# Minibinder mutations against MraZ

The target is the transcriptional regulator MraZ from Thalassobacter.

Target sequence: MIEGHARTVIRRFTGTSTNKVDAKGRVSVPAPYRRVLEALDPEWSEGKQPSVYLFWGDPRAKHLTAYSAAAMLEIWKQIDLLPRGSEDRRRLNTLYYKMTYHTTVDDSGRLTLPKELRDRVEITDSAAFNAAGDTFEIMRPEADAPAQNDLDAWLLAQPDTFDPASLLPPLPPASE

Starting binder sequence: SREARRESLLKQIEGAIEDIENTQSDIATGEDKNPPEEQALVLKQQFADLAYALKEYEEFLAQ

All structures and outcomes described here are computed predictions, and none has been checked by experiment.

## The binder's first helix

Glu18Tyr gives a predicted loss against the starting sequence. The binder's Glu18, in helix 1, forms a salt bridge with target Arg110, and with tyrosine in its place the mutant has no reliably modelled binding pose. A neutral ring cannot pair with arginine as a carboxylate does, which probably accounts for the loss.

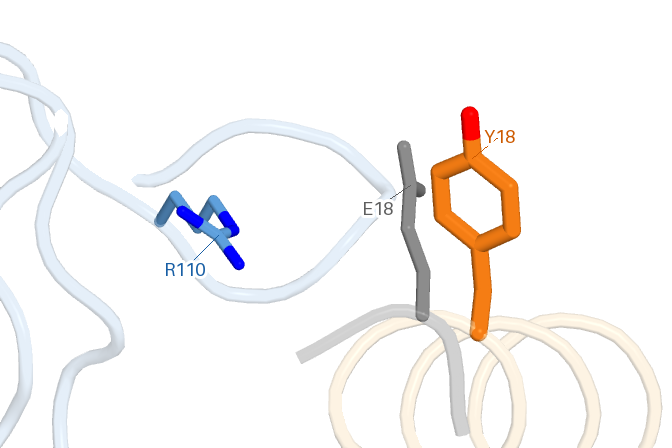
Glu18Tyr beside target Arg110, with the old side chain in gray, the new one in orange and target residues in blue. Each close-up shows one of several predicted models, with close polar atoms joined by dashes; some don't hold up in repeat predictions, and the text doesn't count them.

Ser8Tyr brings a large predicted gain. Serine at this helix 1 position only grazes target Glu46 and Asp107. Tyrosine reaches farther, hydrogen bonding to target Arg35 and Glu38 and lying against Trp44 and Glu46. A ring tipped with a hydroxyl seems well suited to this mix of aromatic and charged residues. Elsewhere, binder Gln12 and Asn34 add hydrogen bonds to the target's Asp107 backbone and Ser126, respectively, and binder Asp49 meets target Pro30. This mutant becomes the parent sequence.

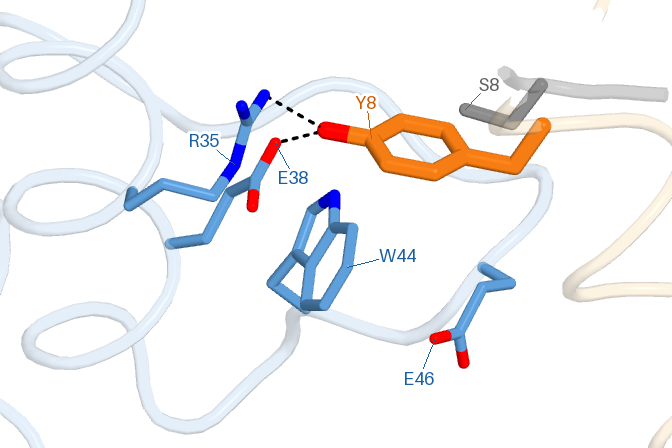
Ser8Tyr with target Arg35, Glu38, Trp44 and Glu46.

## The second helix and the connecting loop

With Leu41Ala, predicted affinity is lower than for the parent sequence. Both side chains make only marginal contact with target Thr18 from helix 2, so the direct contacts explain little. However, Asn34 in the binder's loop loses its hold on target Asp125 and Ser126, suggesting that the leucine's bulk helps position the loop.

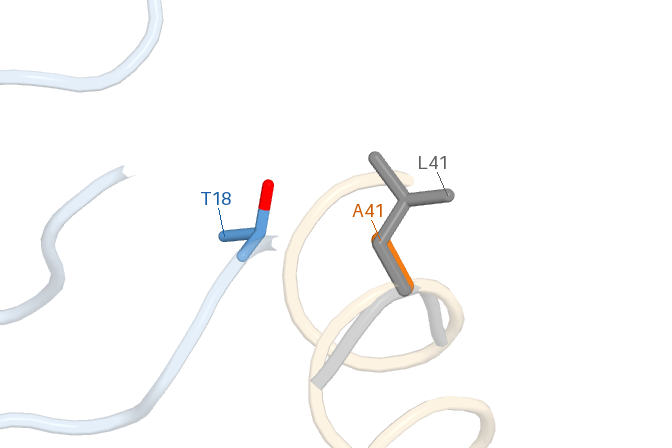
Leu41Ala next to target Thr18.

Asn34Asp comes out far behind in the prediction. The loop asparagine rests against target Asp125 and hydrogen bonds to its backbone and to Ser126. Aspartate keeps the Ser126 bond, but it lacks the amide's hydrogen bond donor and brings a negative charge close to Asp125, a likely source of repulsion. Binder Glu38 also loses contact with target Ser126 and Pro141.

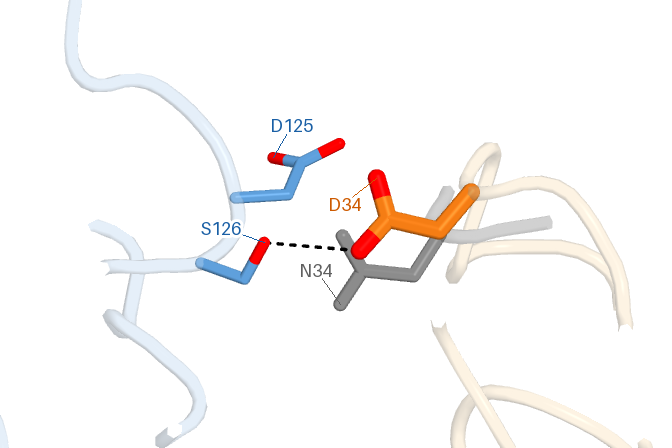
Asn34Asp with target Asp125 and Ser126.

## Positions facing the target's basic residues

Tyr8Lys produces a large predicted loss. Lysine forms a salt bridge with target Glu38, but it gives up the ring's contacts with Trp44 and Glu46 and puts a positive charge near Arg35. Binder Gln12 also loses its bond to target Arg34, and binder Asp49 lets go of target Pro30 and Ala31. The new ion pair is apparently a poor substitute for the tyrosine.

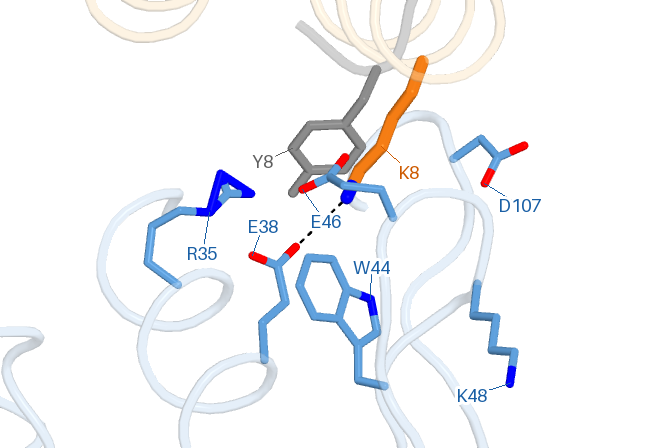
Tyr8Lys among target Arg35, Glu38, Trp44, Glu46, Lys48 and Asp107.

For Asp26Lys, predicted affinity is much lower. Asp26, late in helix 1, makes a salt bridge with target Lys20, and the mutant cannot be placed on the target with confidence. Reversing the charge plausibly turns an attraction into a repulsion between lysines.

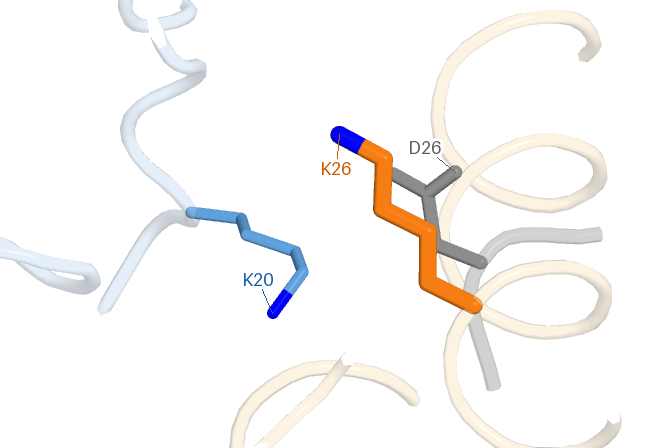
Asp26Lys facing target Lys20.

Val42Tyr comes out behind the parent sequence in the prediction. From helix 2, valine fits against Thr18, Asn19 and Lys20 on a target strand. Tyrosine keeps Asn19 and Lys20 and reaches Ser126, but leaves Thr18. Although binder Thr23 and Asp26 now lean on target Lys20, binder Asn34 loses target Asp125 and Ser126. The ring may be too large to sit here without displacing the loop.

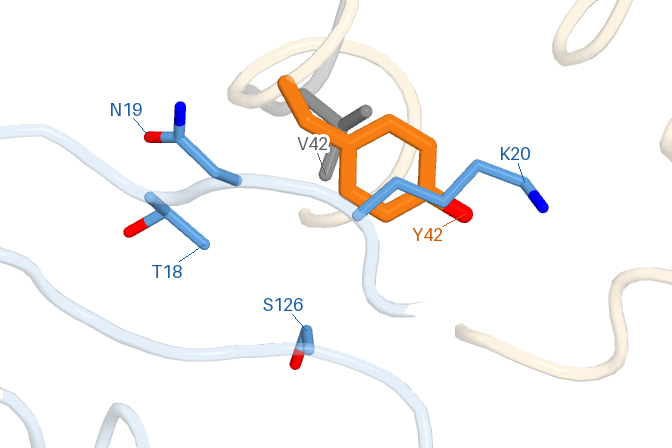
Val42Tyr with target Thr18, Asn19, Lys20 and Ser126.

Asp19Asn registers a predicted loss. The aspartate, in helix 1, hydrogen bonds to target Ser28 and forms a salt bridge with Arg110, and asparagine preserves only the Ser28 bond. Binder Glu18 and the Gly15 backbone also release Arg110, and binder Gln12 loses its bond to the target's Asp107 backbone. Since the side chains are so alike in shape, the charge probably holds this network together, and extra packing by binder Tyr8 and Asp26 does not compensate.

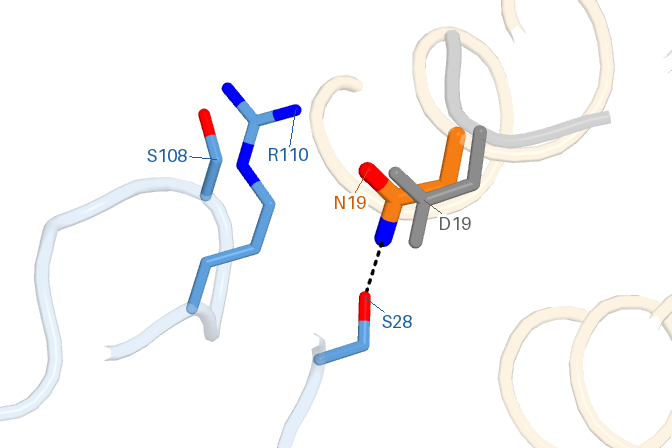
Asp19Asn with target Ser28, Ser108 and Arg110.

## Along the second helix

Glu38Ile in the binder yields a predicted gain. Near the start of helix 2, the glutamate hydrogen bonds to target Ser126 and touches Pro141, but it also lies close to the negatively charged Glu142. Isoleucine retains just the Pro141 contact, so relief of repulsion seems to be worth more than the hydrogen bond. The mutation joins Ser8Tyr in the parent sequence.

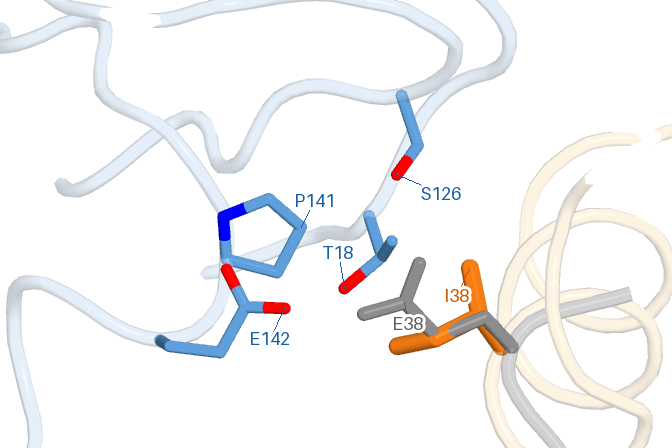
Glu38Ile with target Thr18, Ser126, Pro141 and Glu142.

Ala53Leu comes out ahead in the prediction. Alanine, farther along helix 2, has no consistent contact with the target, whereas leucine reaches target Ala31, plausibly burying more nonpolar surface. Binder Asp32 gains a salt bridge with target Lys20, and binder Tyr8 settles against target Glu38 while losing its bond to Arg35. Binder Lys11 and Gln12 give up their polar links to target Asp107, so the gain may reflect the whole rearrangement. Leu53 is carried into the parent sequence.

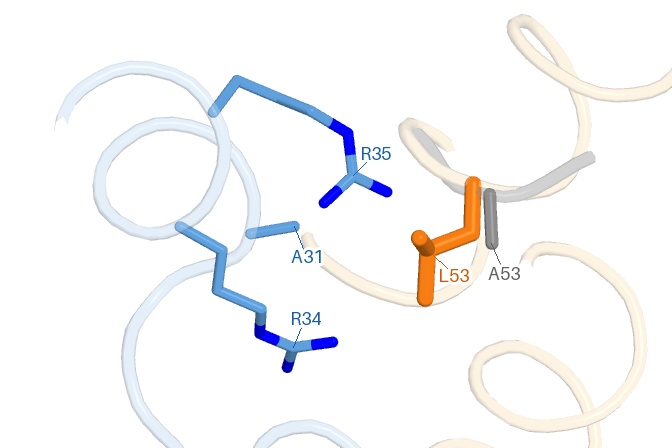
Ala53Leu near target Ala31, Arg34 and Arg35.

## The start of helix 1 and the middle of helix 2

Tyr8Lys, made this time in the updated parent sequence, again gives a large predicted loss. Here the tyrosine hydrogen bonds to target Glu38 and lies against both Glu38 and Trp44, while the lysine mutant yields no dependable pose. Both lysine results suggest that the site favors an uncharged ring over a flexible, positive side chain.

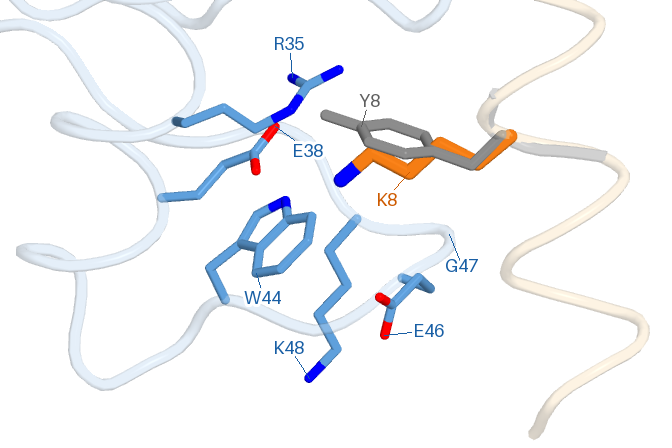
Tyr8Lys laid onto the parent sequence's pose, with target Arg35, Glu38, Trp44, Glu46, Gly47 and Lys48.

Leu9Glu leaves predicted affinity essentially unchanged, and the parent sequence keeps leucine. In helix 1, Leu9 only brushes target Arg35, and glutamate finds no lasting partner despite that nearby positive charge. The salt bridge between binder Arg5 and target Glu46 disappears with no evident cost.

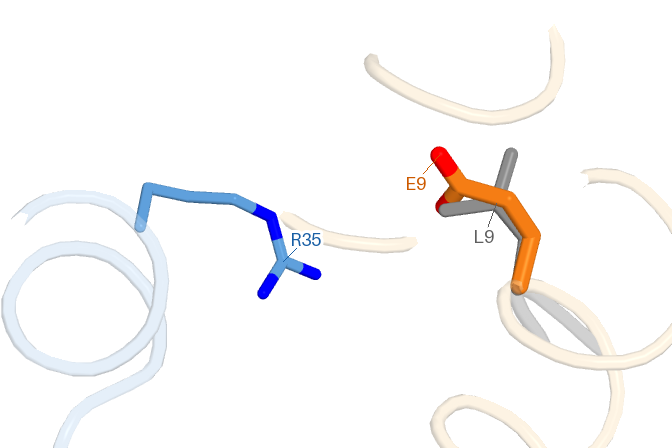
Leu9Glu near target Arg35.

Gln45Glu falls far behind in the prediction. The glutamine, midway along helix 2, rests on target Ser17, and the mutant's binding pose is too uncertain to interpret. The known contacts do not explain so large an effect, though burying a charge without a partner could be costly.

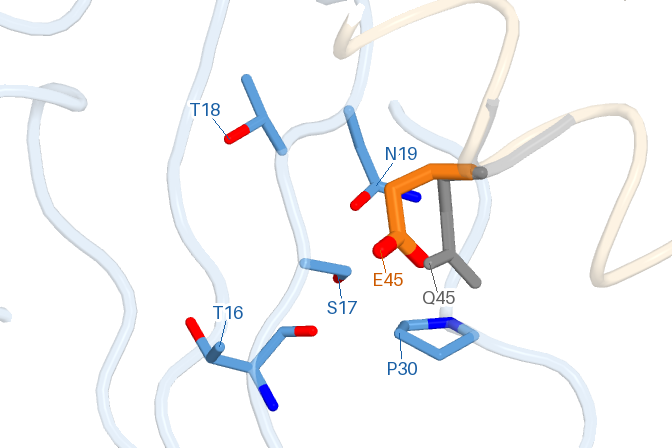
Gln45Glu laid onto the parent sequence's pose, with target Thr16, Ser17, Thr18, Asn19 and Pro30.

Ala4Ser is about level with the parent sequence in the prediction and is not kept. Either residue only skims target Glu46 from the start of helix 1, so the added hydroxyl appears to have little to work with.

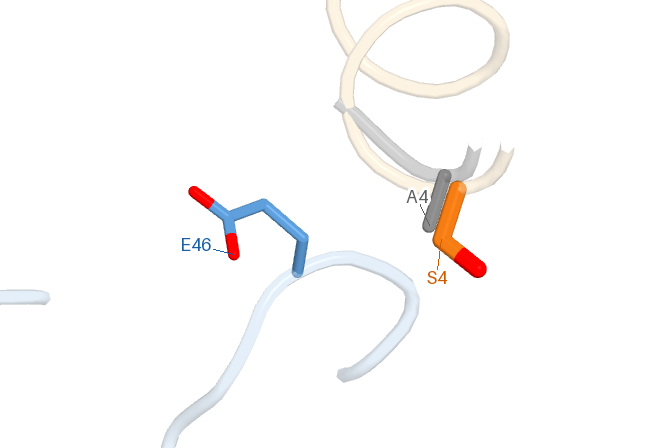
Ala4Ser beside target Glu46.

## Around target Thr18 and Lys20

Ile38Val makes no clear difference to predicted affinity, so isoleucine stays. The shorter valine loses the contact with target Pro141 and only grazes Thr18 and Ser126, while binder Lys11 regains its salt bridge to target Asp107. This supports the idea that removing the negative charge at binder position 38 matters more than touching Pro141.

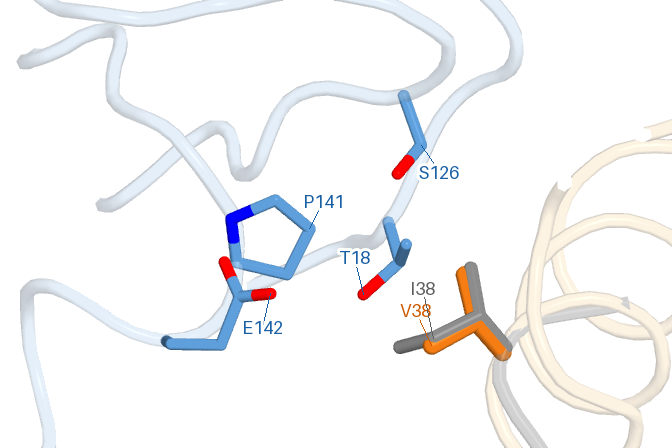
Ile38Val with target Thr18, Ser126, Pro141 and Glu142.

Thr23Trp brings neither a predicted gain nor a loss and is left out. Threonine in helix 1 sits against target Lys20, but tryptophan, for all its size, makes no persistent target contact. Binder Asp26 packs against Lys20 as binder Asp32 loses its salt bridge to it, and these changes may roughly cancel.

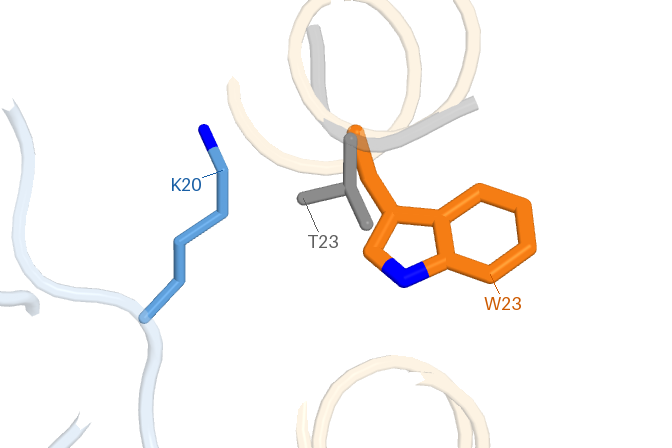
Thr23Trp next to target Lys20.

With Val42Arg, predicted affinity is far lower. Arginine trades valine's close fit on target Thr18, Asn19 and Lys20 for a hydrogen bond to Ser126. Binder Gln45 gains a bond to the target's Thr18 backbone, but in the binder's loop Asp32 loses target Lys20 and Asn34 loses target Asp125. As with tyrosine, a large side chain seems to unsettle the loop, and a positive charge near Lys20 may add to the cost.

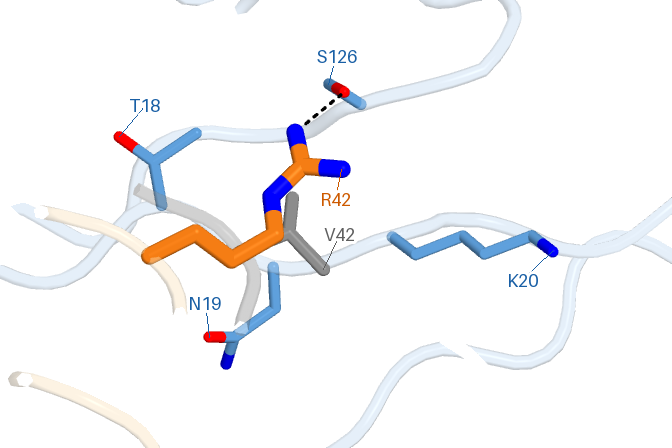
Val42Arg with target Thr18, Asn19, Lys20 and Ser126.

## The whole interface

The best design combines Ser8Tyr, Glu38Ile and Ala53Leu. It comes out far ahead of the starting sequence in the prediction, with a confidently modelled interface.

Final binder sequence: SREARREYLLKQIEGAIEDIENTQSDIATGEDKNPPEIQALVLKQQFADLAYLLKEYEEFLAQ

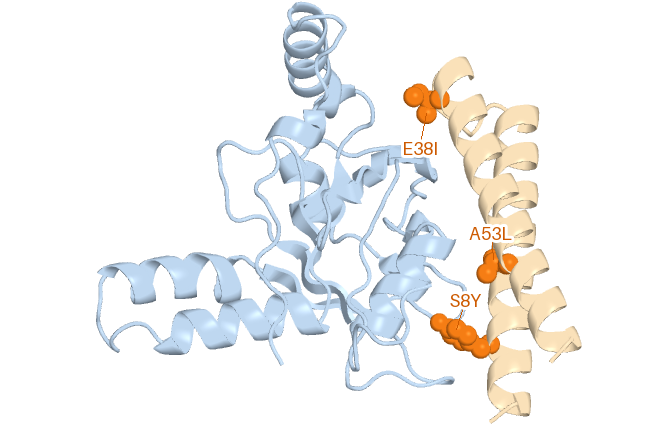
The final complex, with the target in pale blue, the binder in pale orange and side chains that differ from the start as orange spheres.

On helix 1, the predictions favor tyrosine at binder position 8, where it can pack against target Trp44 and hydrogen bond to target Glu38. They also favor acidic side chains at binder positions 18 and 19, facing target Arg110, and at 26, facing target Lys20. In the loop, binder position 34 does better with a neutral amide beside target Asp125 and Ser126.

On helix 2, the predicted preference is for uncharged side chains of suitable size: isoleucine or valine at 38, leucine at 41, a compact valine at 42 against the target's Thr18 to Lys20 strand, glutamine at 45 against target Ser17, and leucine at 53 to reach target Ala31. Binder positions 4, 9 and 23 tolerate the substitutions tried and show no predicted benefit from them.

The predictions argue against lysine at binder positions 8 and 26, negative charge at 34, 38 and 45, and removing the acid at 18 or 19. Shrinking Leu41 and enlarging Val42 are also disfavored, and both coincide with the binder's loop losing its grip on target Asp125.